A tryptophan on the last helix of the probable GTP-binding protein EngB, from an unclassified gammaproteobacterium, marked the site addressed by this nanobody. The site extended from that helix to the C-terminal tail and several neighboring loops.

Target sequence: MPFSQNSDFMLSAKNIKQFPNDSGIEIAFVGRSNSGKSSAINAILNRRKLAKTSKMPGRTQLVNFFSVRDIDHRIVDLPGYGYAKVSNEIKSDWERMVESYLHSRTSLAGLFITVDSRRGLNDLDKMMLSWTESSSMPTIVLLTKADKISKNLYRQLKSTVDISLPVLSSSLLFSSISGEGVLEAQTQLSNWFSINL

Starting nanobody: QVQLQESGGGSVQAGGSLRLSCVASGSDLRIALADWYRQAPGKQRELVAGIRFGDSTNYGDFVKGRFTISRDNAKNTVYLQMDSLKPEDTAVYYCAAIIRSRGSPGAAYWGHGTQVTVSS

All structures, and every gain, loss or lack of change described here, were computed rather than measured. Residues are numbered sequentially along each chain, without an antibody numbering scheme. Each step placed one mutation in the parent, meaning the best nanobody up to that point.

## Step 1: I98->L

I98, in the binder's CDR3, lay against a hydrophobic patch formed by target P138, W192 and I195. With leucine there, predicted binding was reduced. L98 reached the same patch and binder R100 gained polar contacts, but binder A96 lost target I195 and binder R52 lost target T106. Moving the side-chain branch may have changed how the nanobody was seated.

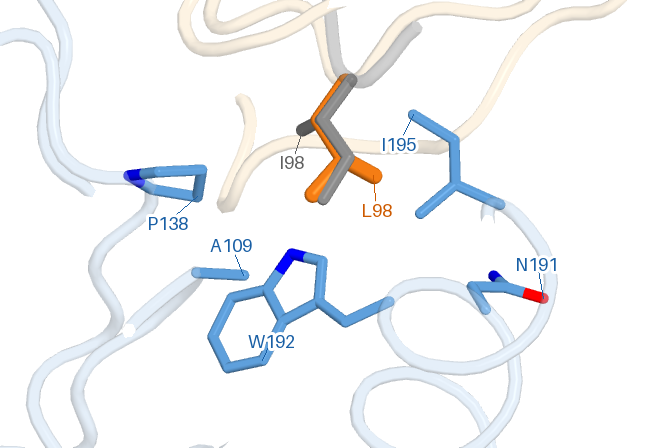
I98->L beside target P138, W192 and I195, with the old side chain in gray, the new one in orange and target residues in blue. In every panel, a dashed line is a polar contact in that particular model; the text counts only contacts that most of the models share.

## Step 2: D35->S

D35 in CDR1 only grazed target I195. The serine variant came out behind in the prediction. S35 hydrogen-bonded to the backbone of target N196, while binder Y37 switched its backbone partner from I195 to N196 and binder R45 lost L197. This rearrangement around the target's tail possibly cost more than the new bond supplied.

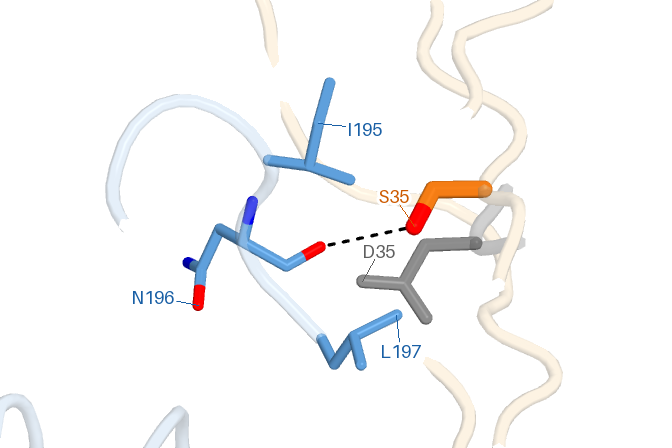
D35->S with target I195, N196 and L197.

## Step 3: A108->L

A108 in CDR3 rested on target N191 and bonded to it through its own backbone. Computed binding went down sharply with leucine, and the complex could not be modelled reliably. A backbone so near the target helix probably left little room for a larger side chain.

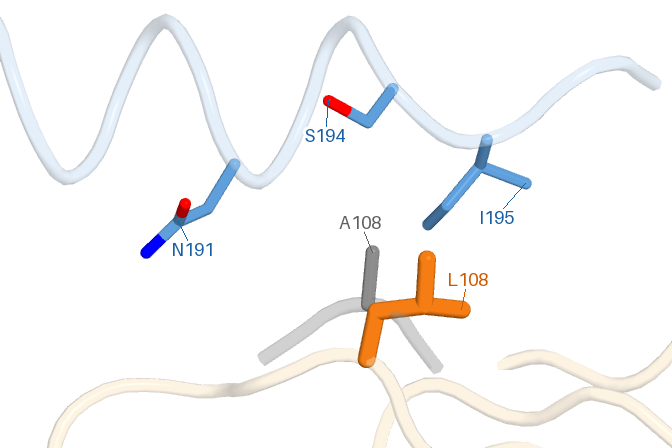
A108->L with target N191, S194 and I195.

## Step 4: A107->E

The adjacent CDR3 residue, A107, made only marginal contact with target N191 and W192. Predicted affinity rose with glutamate, and this variant became the parent. E107 formed a hydrogen bond with N191, suggesting that the longer side chain brought an acceptor within reach of the asparagine amide without disturbing other contacts.

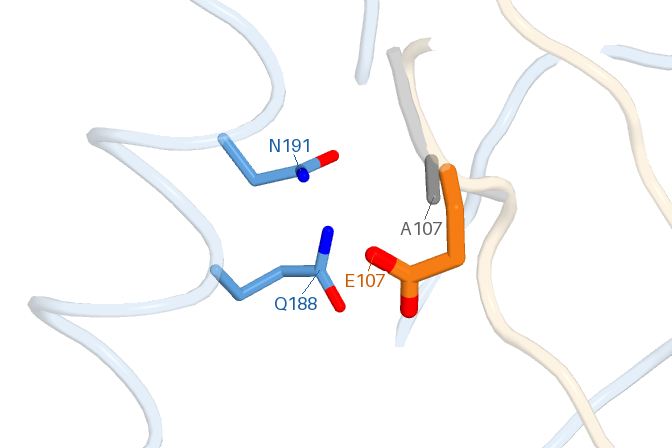
A107->E with target Q188 and N191.

## Step 5: R100->E

R100 in CDR3 hydrogen-bonded to the backbone of target T132, M137 and L168 and lay along S136 to P138. The glutamate variant was predicted to bind far more weakly and had no dependable placement. Arginine can donate hydrogen bonds to several backbone carbonyls at once, a role that the shorter, negatively charged glutamate presumably could not fill.

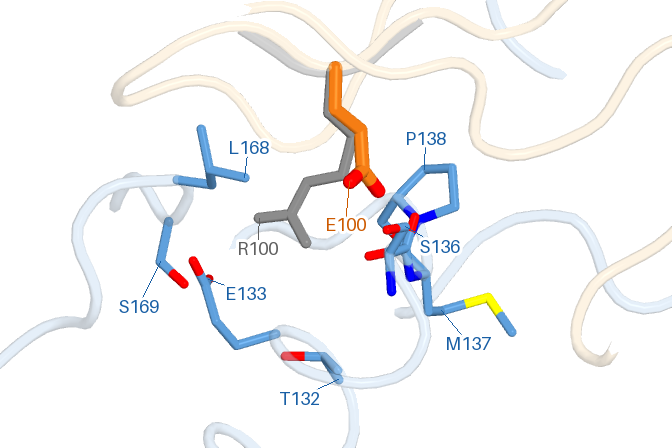
R100->E, laid onto the parent's pose, with target T132, M137, P138 and L168.

## Step 6: I98->W

Tryptophan replaced binder I98 at its contact with target P138, W192 and I195. Predicted affinity fell steeply, leaving no trustworthy model of the complex. The indole was probably too bulky, which together with the leucine result suggested that shape mattered here as well as hydrophobicity.

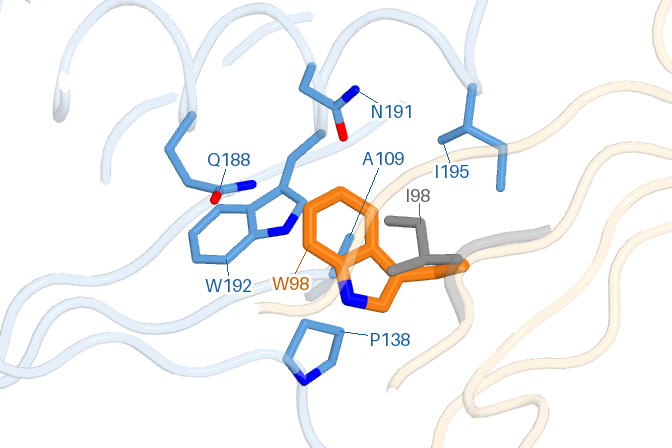
I98->W, superimposed on the parent's pose, with target P138, W192 and I195.

## Step 7: S56->R

S56 in CDR2 sat at the edge of the interface, just brushing target T106. The arginine variant was predicted to bind more tightly, and the mutation was carried forward with E107. R56 hydrogen-bonded to the backbone of target H103 and R105. Its length apparently gave access to carbonyls exposed at the end of a helix, beyond the reach of serine.

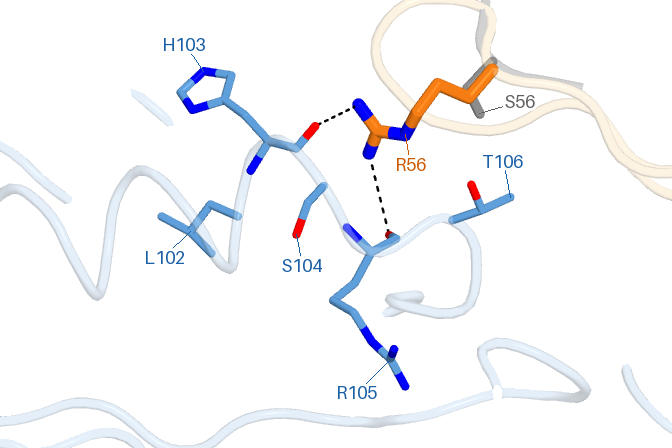
S56->R with target H103, R105 and T106.

## Step 8: R30->Q

In the parent, R30 of CDR1 formed a salt bridge with target E133, bonded to its backbone and leaned on S136 and L168. Predicted binding was essentially unchanged by glutamine, so the parent was kept. Q30 bonded to S136 and still touched L168, while binder R56 and R100 each gave up a bond to target backbone. R100 took over the salt bridge to E133, which may have offset the losses.

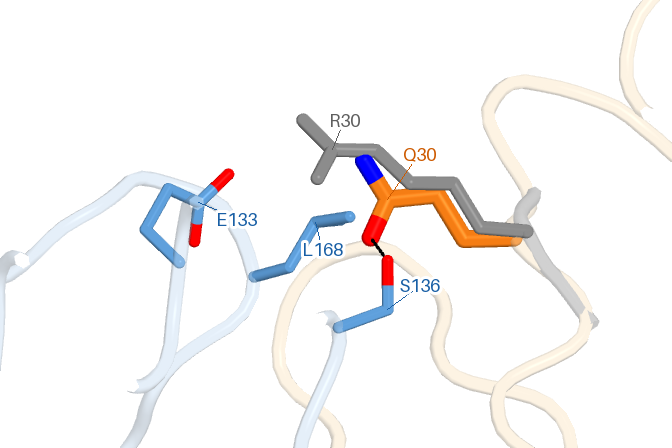
R30->Q with target E133, S136 and L168.

## Step 9: A97->D

A97, at the base of CDR3, scarcely met target I195. The aspartate variant came out far behind in the prediction, with no reliable binding geometry. The slight original contact did not explain this. Side chains here commonly face into the nanobody, so a charge may have disturbed the support for CDR3.

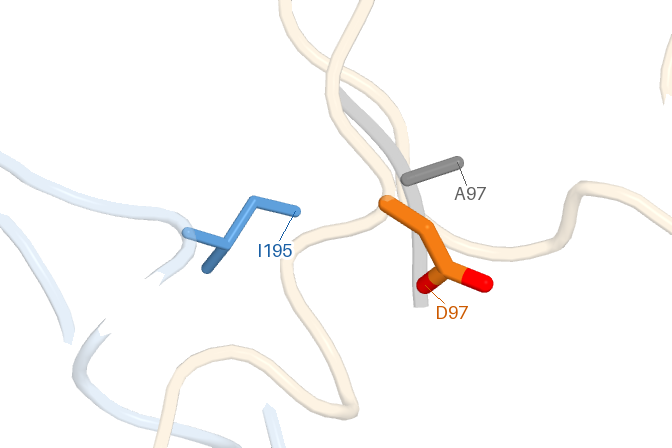
A97->D, laid onto the parent's pose, with target I195.

## Step 10: F53->N

F53 in CDR2 lay against target S135 and M137 in the parent. Computed binding stayed about level with asparagine, and the mutation was not adopted. N53 made only glancing contacts with target L102, W131, S135 and M137, implying that the aromatic ring had provided little net benefit.

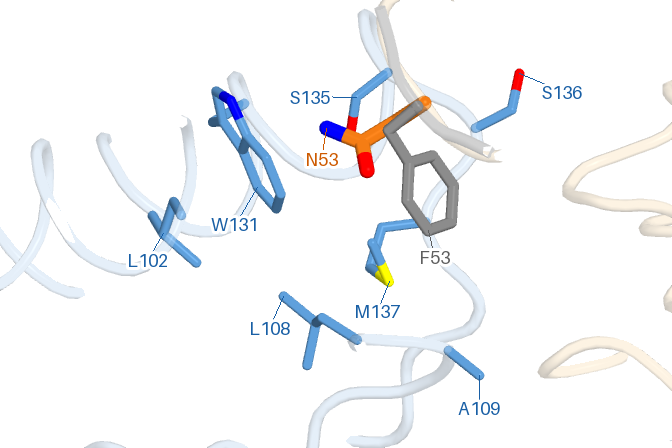
F53->N with target L102, W131, S135 and M137.

## Step 11: R52->S

R52, also in CDR2, ran alongside target T106 and hydrogen-bonded to its backbone. Serine reduced predicted binding. S52 hardly reached T106, and a new contact between binder F53 and target L108 did not make up the difference. Serine was likely too short to supply either the bond or the packing.

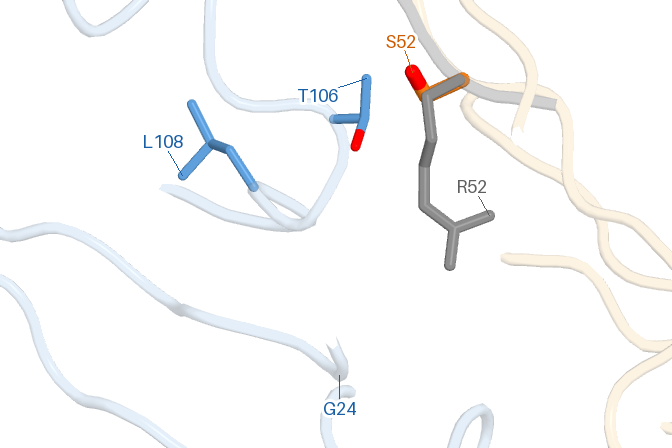
R52->S with target G24, T106 and L108.

## Step 12: P105->Q

P105 in CDR3 shared a main-chain hydrogen bond with target T139 and nestled against I140 and Q188. Predicted affinity fell by a wide margin with glutamine. Q105 nevertheless kept those contacts, touched W192 and bonded to S170 and Q188, although binder R30 lost some of its contacts near target E133. The local contacts did not account for the drop. One possibility is that proline's rigid ring held the loop in its binding shape.

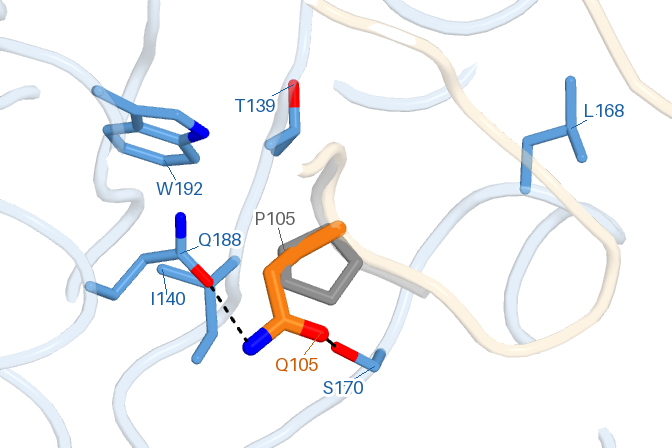
P105->Q with target T139, I140, S170, Q188 and W192.

## Step 13: R102->F

R102 in CDR3 rested against target V167. The phenylalanine variant came out roughly even in the prediction, and arginine was retained. F102 covered the same valine, so either an aromatic ring or the aliphatic stem of arginine seemed adequate.

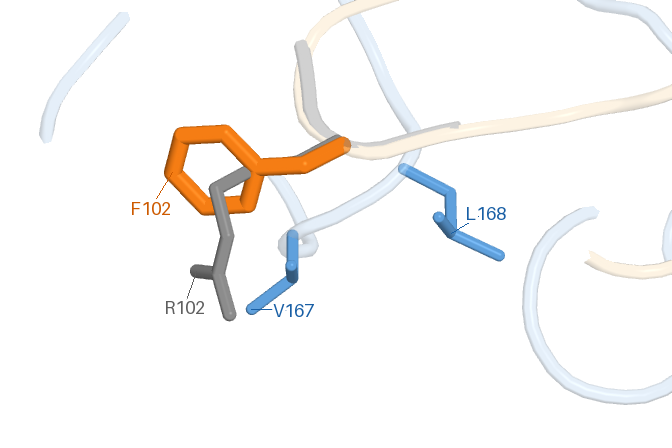
R102->F with target V167 and L168.

## Step 14: D35->P

Proline replaced binder D35, which lay at the fringe of target I195. Computed binding went down markedly. P35 pressed against I195 and L197, but binder R45 and A96 lost their contacts with that segment, and R56 lost its bond to target R105. Proline may have distorted its own strand. Since serine also rearranged this region, aspartate possibly helped to position the residues that held the tail.

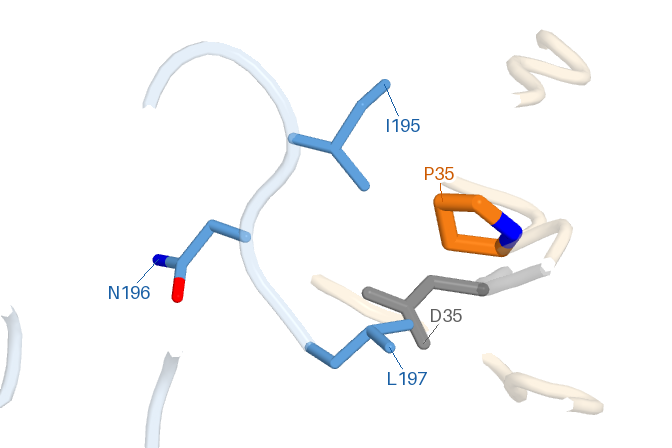
D35->P with target I195, N196 and L197.

## Step 15: I98->E

Glutamate replaced binder I98 opposite target P138, W192 and I195. Predicted binding was greatly reduced, and no credible arrangement of the complex emerged. Burying a carboxylate against this nonpolar patch would be costly, consistent with a site that suited both the shape and the hydrophobicity of isoleucine.

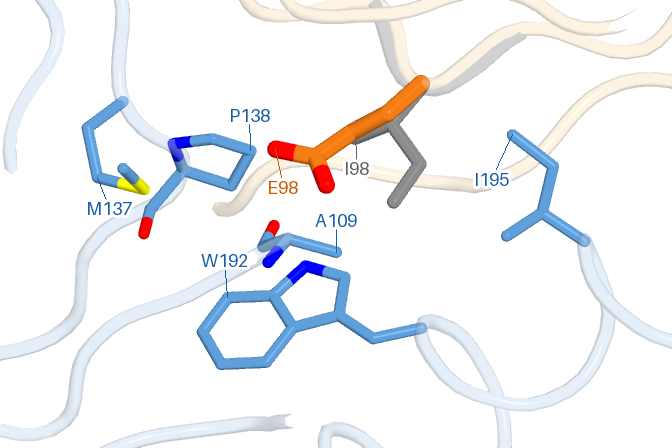
I98->E, superimposed on the parent's pose, with target P138, W192 and I195.

## Final design and preferences of the site

The best design was A107->E + S56->R. It was predicted to bind more tightly than the starting nanobody, and its interface was modelled with confidence.

Final sequence: QVQLQESGGGSVQAGGSLRLSCVASGSDLRIALADWYRQAPGKQRELVAGIRFGDRTNYGDFVKGRFTISRDNAKNTVYLQMDSLKPEDTAVYYCAAIIRSRGSPGEAYWGHGTQVTVSS

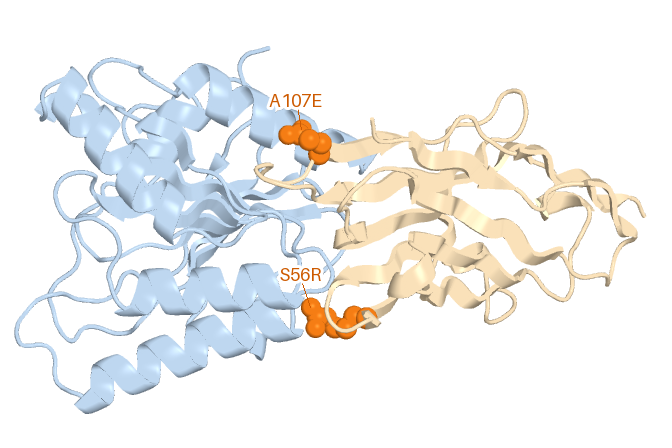
The final complex, with the target in pale blue, the binder in pale orange and the side chains introduced by A107->E + S56->R as orange spheres.

The predictions favored a closely fitted CDR3, with isoleucine at 98 on the target's P138, W192 and I195 patch, arginine at 100 for backbone carbonyls, proline at 105 and a small residue at 108. Framework residues Y37, R45 and W110 held the target's C-terminal end in the model, although none was mutated. Around this core, long polar side chains were preferred: arginines at 52 and 56 for the target backbone between H103 and T106, and glutamate at 107 for target N191. Binder positions 30, 53 and 102 each tolerated the one replacement tried.

The predictions disfavored acidic residues at binder positions 97, 98 and 100, added bulk at 98 or 108, a short side chain at 52, and serine or proline in place of D35. Extra contacts at a mutated position were not sufficient, and predicted binding improved only where new hydrogen bonds were added with the core of the interface preserved.